A surface that mixes greasy side chains with long, charged ones poses an awkward chemical problem: a binder must cover the hydrophobic parts without stranding polar groups away from water. Here that surface is formed by helices and a loop of an immunity 52 family protein from Gammaproteobacteria, and the binder is a nanobody. All structures and binding outcomes below are computed predictions, not measurements.

The target sequence: MRFEDGGALVAAIPDVKPIVIRVIQLAVELWPELDWCVLAPKDHYLRTKVFKDRQTVGWVGFCPHVLRAGDFPSADQLIDIPKRGTLIVSCPQVMDEGKRADVQRVAEIDIKLAELGYLPLFMN

The starting nanobody: QVQLQESGGGLVQPGGSLRLSCAASGSTFSEYYMGWYRQPPGKQREWVATILDNGITFYADSVKGRFAISRDNAKNTVYLQMNDLKPEDTAVYYCNAHWDYDDSWGQGTQVTVSS

In silico complex, binder last:
């Protein structure tokens, strides 16, 4: 499952970060077959994603693996979801794909996930 | 759509250096993310390095500090400077260009690191 609405809609909602985190957290907890979930700006998918053939953490992403905080110093938050995996918040505010710091955080996280074998290929 | 051609591969001793080039033909090279991937013998293709359209670079941990990616938009070319080469760097190296929905690959150039 993937939310592709860009930053414009999300950025119009003040204090949206806790809401997005809670909604994705609940979806992951209530839907046992959910295996990857991402919220990211549309242009991130087209232009700023590091790996063409793989998923991305985007701004807020669910990874179905237990992660160690020490492996992800660029992430704003790692939220453990017991028996399911980890919710990754890449940036402290809504990711802006025009902002070098935000793009770099996401790129570093995606790269580390790929090195661990946790960043899946787009299947077919 | 862009067409890519790699060059600069070859046989080199451990500790040596090579510089790979990837020439692009087609339109708007400066808008593409450019990258290098490699496929070691009998293994899956793996990411090596990326340079974004704005010049930001990223590297796989296995090559950080030894490899440097760069681009010359005037020549429509991306480079991979490979220093301190090791036997595990032996692979076919592929150039990749990504822009919007366009995902183009070169045919590859062989790099062999052997004493």
């Amino acid at each position: 499952m993937r939310f592709e609405d860009g930053g414009a809609l999300v950025a119009a909602i003040p204090d949206v970060k806790p809401i997005v985190i809670r909604v994705i957290q609940l979806a992951v907890e209530l839907w046992p077959e959910l295996d990857w979930c991402v919220l990211a700006p549309k242009d991130h998918y087209l232009r700023t994603k590091v790996f063409k053939d793989r998923q991305t953490v985007g701004w807020v992403g669910f990874c179905p693996h237990v992660l160690r905080a020490g492996d992800f110093p660029s992430a704003d938050q790692l939220i453990d979801i017991p028996k399911r995996g980890t919710l990754i918040v890449s940036c402290p505010q809504v990711m802006d794909e025009g902002k070098r710091a935000d793009v770099q955080r996401v790129a570093e996280i995606d790269i580390k996930l790929a090195e661990l074998g946790y960043l899946p290929l787009f299947m077919n | 759509q862009v067409q890519l051609q790699e060059s600069g591969g070859g046989l080199v001793q451990p500790g040596g250096s090579l510089r790979l080039s990837c020439a692009a033909s087609g339109s708007t090279f400066s808008e593409y993310y450019m990258g290098w991937y490699r496929q070691p013998p009998g293994k899956q293709r793996e990411w090596v390095a990326t340079i974004l359209d704005n010049g930001i670079t990223f590297y796989a941990d296995s090559v950080k500090g030894r490899f440097a990616i760069s681009r010359d938009n005037a020549k429509n070319t991306v480079y991979l400077q490979m220093n301190d080469l090791k036997p595990e760097d032996t692979a076919v190296y592929y150039c990749n260009a990504h822009w919007d929905y366009d995902d183009s690959w070169g045919q590859g150039t062989q790099v062999t690191v052997s004493s």

Numbering runs sequentially along each chain, without antibody conventions. Every mutation is in the nanobody, and each mutant is compared with the parent, the best design so far.

The starting design has no reliable placement on the target, so its residues have no assignable partners. The first mutant combines Tyr33→Asp in CDR1 with Tyr101→Phe in CDR3. In the computational screen, the pair is predicted to weaken binding. The mutant is also unplaced, and neither mutation can be singled out.

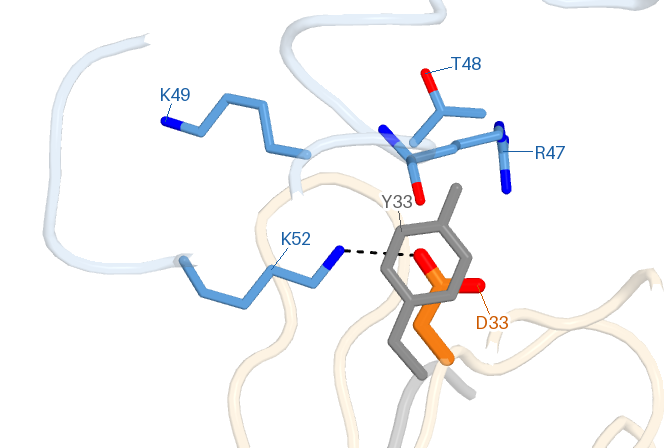
Tyr33→Asp near target Arg47, Lys49 and Lys52, with the old side chain gray, the new one orange and target residues blue. Here and below, any dashes link polar atoms that lie close in one sampled model; the text follows the consensus of the predictions, so the two can differ.

Next come Tyr33→Arg, Thr50→Pro in CDR2 and Asn96→Gln in CDR3. The predicted binding call is a loss, again without a dependable pose. Proline removes a backbone NH and could disturb its strand, but any of the three may be responsible.

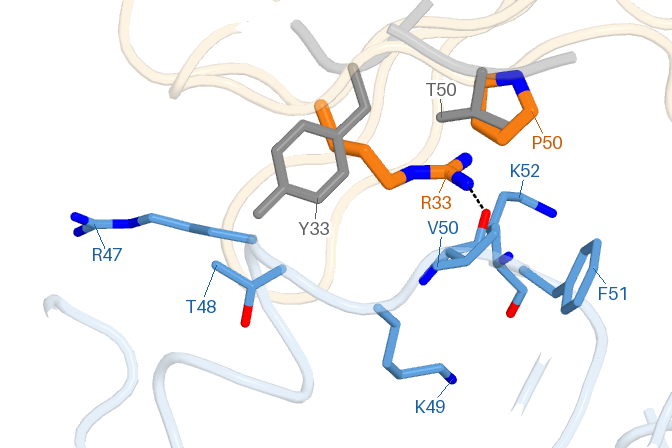
Tyr33→Arg and Thr50→Pro, with target residues Arg47 through Lys52.

Tyr33→Asp is then made alone. Relative to the parent, it seems in the model to disfavor complex formation. Trading this ring for a short carboxylate is costly by itself, though no trustworthy contacts explain why.

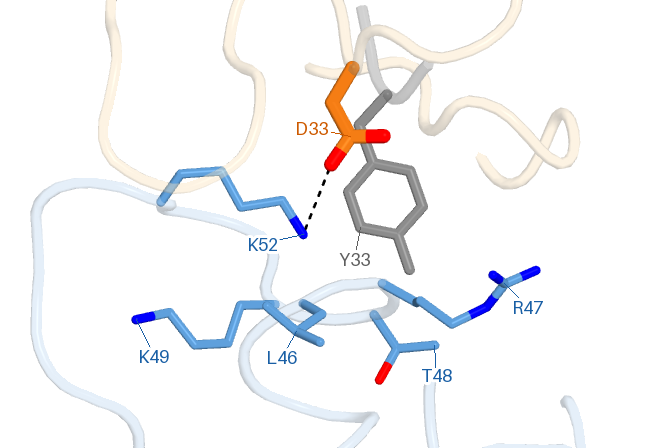
Tyr33→Asp, with target Leu46, Arg47, Thr48, Lys49 and Lys52.

Tyr33→Phe keeps the ring and removes only the hydroxyl. With it in place, predicted binding stays about level, and the pose remains uncertain. The hydroxyl apparently matters little in this background, and the parent is retained.

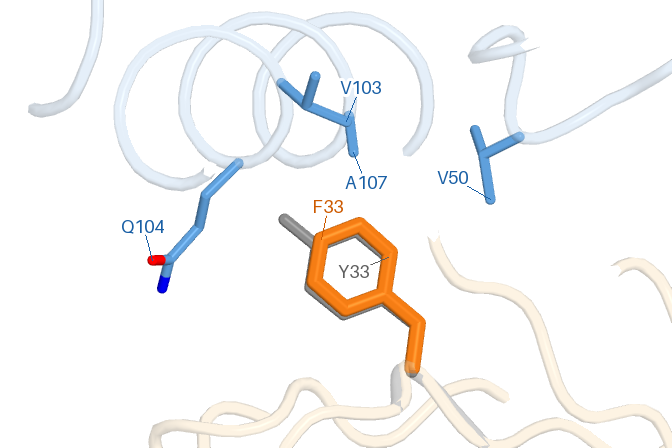
Tyr33→Phe, with the old binder laid onto the new pose, beside target Val50, Val103, Gln104 and Ala107.

Phe58→Leu swaps an aromatic side chain in CDR2 for a smaller aliphatic one. The model rates this binder as likely looser than the parent. Neither is reliably docked, but the result suggests that hydrophobicity alone is not enough here.

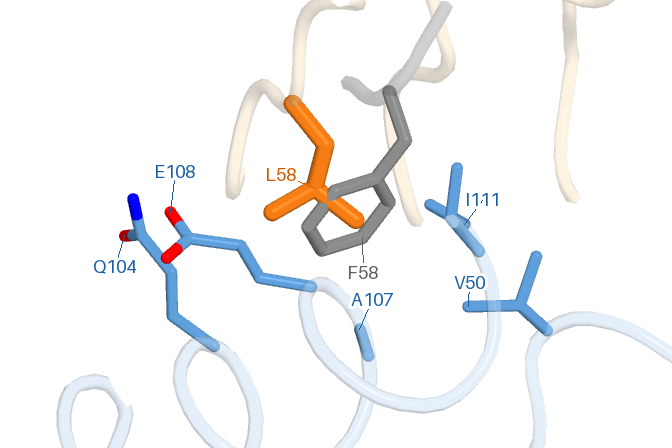
Phe58→Leu, with target Val50, Gln104, Ala107 and Ile111.

The next mutant puts amides at three positions: Tyr33→Gln, Ile56→Gln in CDR2 and Phe58→Gln. With these, predicted binding weakens, and no convincing pose emerges. Losing so much nonpolar surface is a plausible cause.

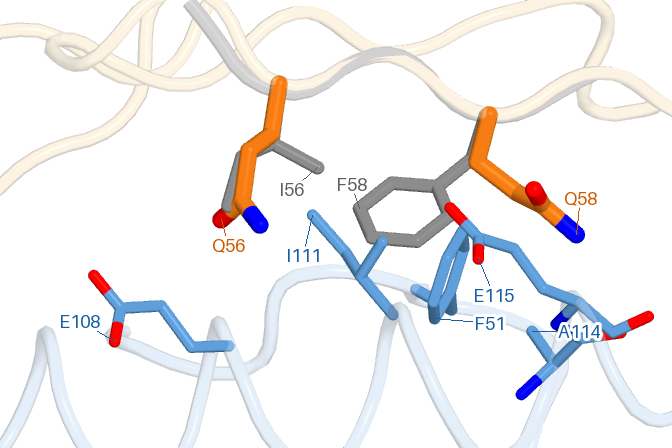
Phe58→Gln and Ile56→Gln, with the old binder laid onto the new pose, near target Phe51, Glu108, Ile111 and Glu115.

Still on the starting design, Ile56→Leu is combined with His98→Tyr and Asp103→Glu, both in CDR3. The screen predicts stronger binding, and this mutant becomes the parent. There is now a credible pose: Leu56 rests against the target's helical Arg100 and Val103, and Tyr98 lies against Lys52 in the target loop, while Glu103 has no steady partner. Arginine and lysine have hydrocarbon stems that suit such packing, although this mutant cannot apportion the credit.

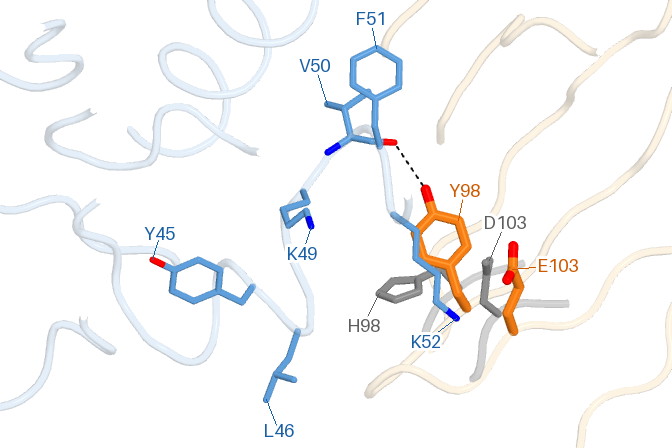
His98→Tyr and Asp103→Glu, with target Leu46, Lys49, Val50 and Lys52.

Thr50→Lys, Leu52→Trp and Asp102→Asn follow. In the parent, Thr50 hydrogen bonds to the backbone of target Val50, Leu52 in CDR2 touches target Thr48, and Asp102 in CDR3 makes no stable contact. The predicted call is a large loss, and the pose is no longer reliable. Two bulkier side chains probably crowd the target loop, though neither is tested alone.

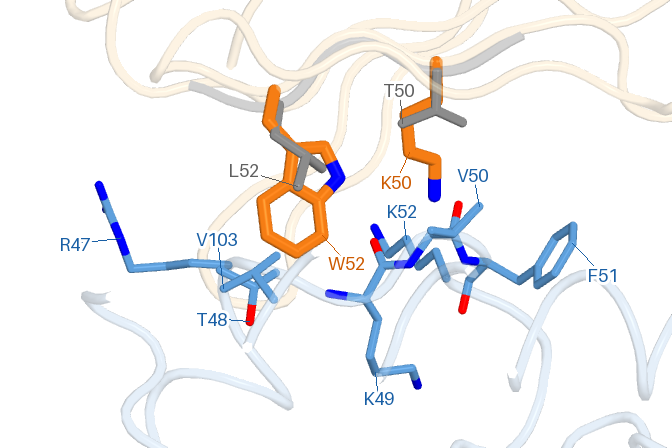
Leu52→Trp and Thr50→Lys, laid onto the parent's pose, with target Thr48, Lys49 and Val50.

Leu56→Ile restores the original residue where leucine meets target Arg100 and Val103. Relative to the parent, it seems to strongly disfavor the modelled complex, which loses its defined pose. This isolates Leu56 as important to the earlier gain. Since the two residues are isomers, shape is the likely reason: isoleucine branches nearer the backbone and may fit the helix less well.

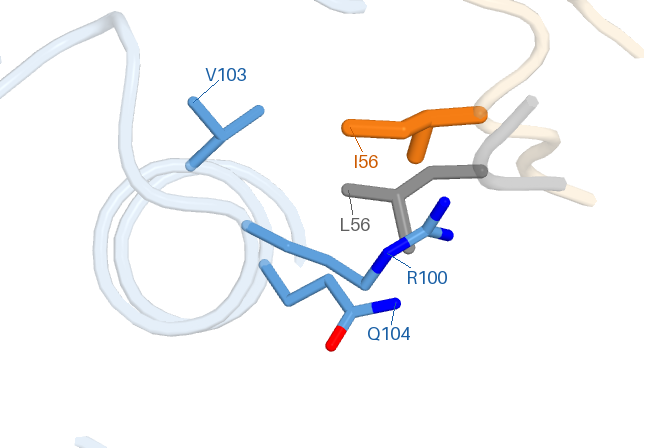
Leu56→Ile, with target Arg100, Val103 and Gln104.

Tyr33→Phe returns, now with Leu52→Phe; the old residues lean on target Arg47 and Thr48, respectively. With both in place, predicted binding falls and the placement becomes doubtful. Phe33 is neutral in the starting design, so suspicion falls on the added bulk at 52, though the background differs.

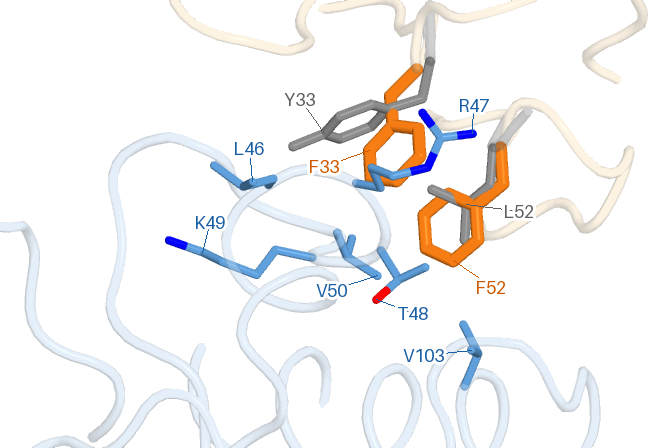
Leu52→Phe and Tyr33→Phe, laid onto the parent's pose, with target Arg47 and Thr48.

Phe58→Leu is next paired with Tyr98→Asn. The parent's Phe58 sits among target Val50, Gln104, Ala107 and Ile111, and Tyr98 covers target Lys52. This binder is predicted to be looser and cannot be placed with confidence. Both mutations remove a ring, and leucine may be too small to span the patch between loop and helix.

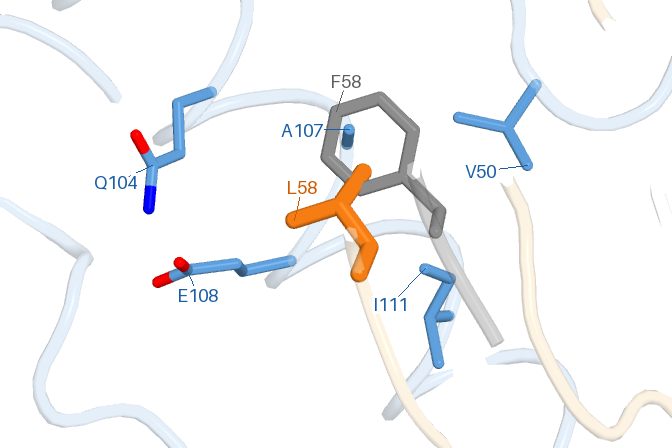
Phe58→Leu, with target Val50, Gln104, Ala107, Glu108 and Ile111.

Tyr33→Leu and Tyr101→Phe alter residues that rest on target Arg47 and Leu46, respectively. With these, predicted binding holds roughly steady, and the parent stays. Leu33 only grazes target Arg47 and Lys49, while Phe101 brushes target Leu46 and Phe122. Snug tyrosine packing thus seems dispensable at these positions.

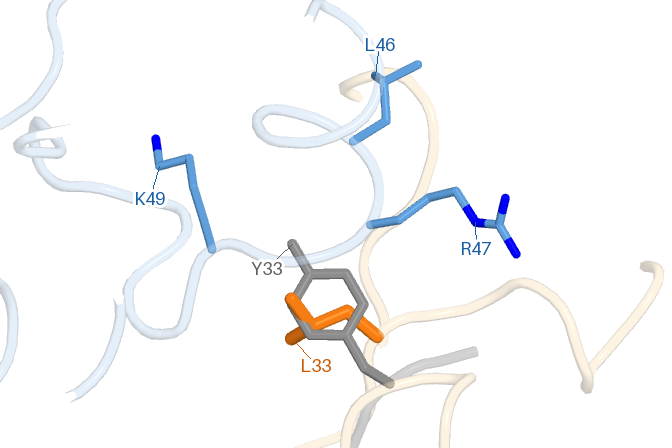
Tyr33→Leu, with target Leu46, Arg47 and Lys49.

Another mutant combines Tyr33→Asp, Phe58→Leu and, in CDR3, Asp100→Tyr. Tyr33 contacts target Arg47, Phe58 covers the patch around target Val50 and Ile111, and Asp100 just reaches target Leu46. The screen predicts much weaker binding, with no dependable pose. The first two mutations are each unfavorable in the starting design, so little can be concluded about Tyr100.

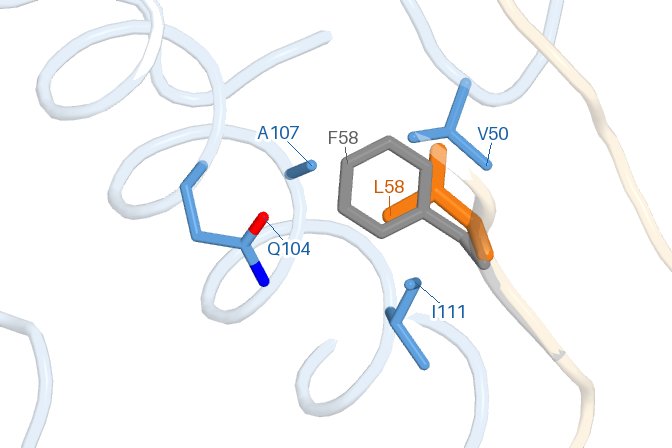
Phe58→Leu, laid onto the parent's pose, with target Val50, Gln104, Ala107 and Ile111.

Tyr33→Asn, on its own, replaces the ring against target Arg47 with a short amide. The predicted call is a large gain, making this the parent. Asn33 hydrogen bonds to the backbone of Arg47, and the interface resettles: Leu56 reaches target Gln104, Trp99 packs against Arg47, and Tyr98 gains a hydrogen bond to the backbone of target Lys49. Meanwhile, Thr50 loses its hydrogen bond to target Val50, and the binder's Asp53 loses its salt bridge to Arg47. Asparagine may succeed because it can donate a hydrogen bond at short reach, which the similarly sized aspartate cannot, though the two are tested in different backgrounds.

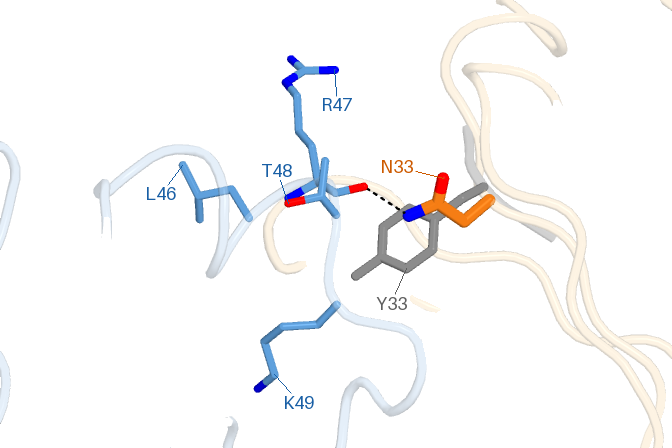
Tyr33→Asn, with target Leu46, Arg47, Thr48 and Lys49.

Tyr98→Ala and Glu103→Gly trim two side chains that now both lie against target Lys52; Tyr98 also hydrogen bonds to the backbone of target Lys49 and Val50. Relative to the parent, the pair seems to disfavor the computed complex. Ala98 merely skims target Tyr45 and Leu46, and Gly103 hardly reaches Lys52. Tyr32 and Asn33 pick up contacts along the loop, but Leu56 lets go of Gln104, Trp99 leaves Arg47, and Asp100 loses a main-chain hydrogen bond with Leu46. The removed side chains probably help hold CDR3 against the loop.

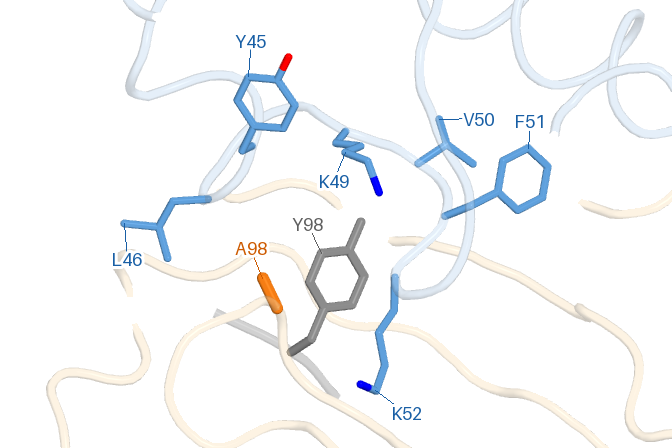
Tyr98→Ala, with target Tyr45, Leu46, Lys49, Val50 and Lys52.

Trp99→Tyr and Asp100→Glu change the CDR3 residues that, in the parent, lean on target Arg47 and pair backbone to backbone with target Leu46, respectively. With both in place, predicted binding rises, and they are kept. Glu100 preserves the main-chain bond, adds packing against Leu46 and hydrogen bonds through its backbone to target Lys52. Tyr99 makes only glancing contact with Leu46, and Tyr98 gives up its bond to Val50. Glutamate's extra methylene may improve the fit, but the two mutations are not separated.

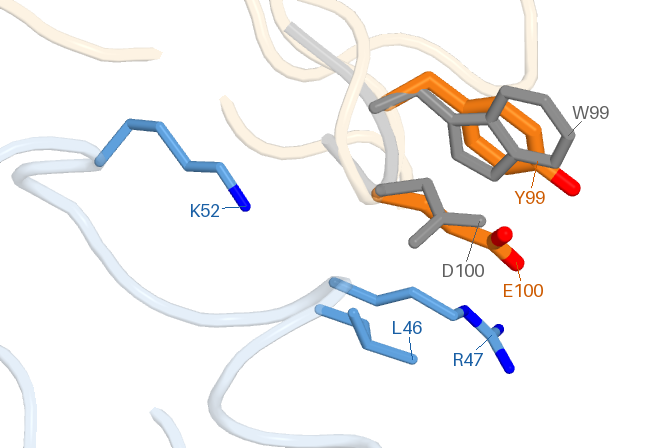
Asp100→Glu and Trp99→Tyr, with target Leu46, Arg47 and Lys52.

That mutant is the best design overall, with a confidently modelled interface and far better predicted binding than the start. It carries Tyr33→Asn, Ile56→Leu, His98→Tyr, Trp99→Tyr, Asp100→Glu and Asp103→Glu.

Its sequence: QVQLQESGGGLVQPGGSLRLSCAASGSTFSEYNMGWYRQPPGKQREWVATILDNGLTFYADSVKGRFAISRDNAKNTVYLQMNDLKPEDTAVYYCNAYYEYDESWGQGTQVTVSS

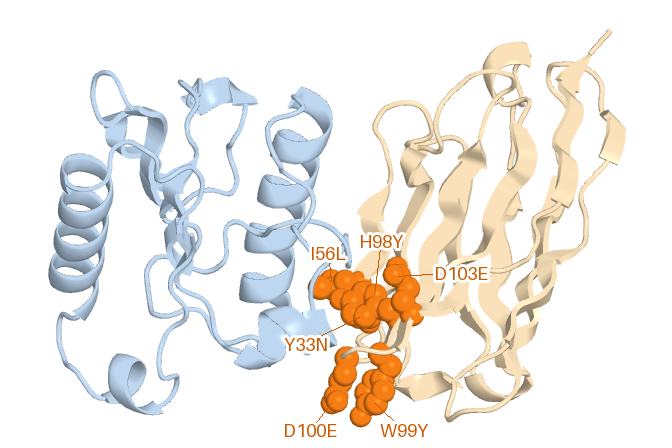
The whole final complex, with the target pale blue, the binder pale orange and side chains that differ from the start as orange spheres.

The predictions favor a binder that lays hydrophobic side chains on the target's helical face and hydrogen bonds to the backbone from Leu46 to Lys49. On the helix, they favor leucine at binder position 56, against Arg100, Val103 and Gln104, and phenylalanine at 58, bridging to Val50. Framework Trp47, never mutated, extends that cover over target Val50, Phe51 and Ile111.

Along the neighboring stretch, the clearest preference is a short, neutral amide at 33, bonding to the backbone of target Arg47. With less certainty, since they change in groups, the models favor tyrosine at 98 against target Lys49 and Lys52, tyrosine at 99 with glutamate at 100 by target Leu46, and glutamate at 103 beside Lys52.

The predictions argue against isoleucine at 56, leucine at 58 and aspartate at 33, even though basic target residues lie near that last position. Combined mutants also caution against enlarging 50 or 52 and against stripping the ring from 98. Framework Asp61 remains close to the like-charged target Glu115, a possible repulsion that no mutant tests.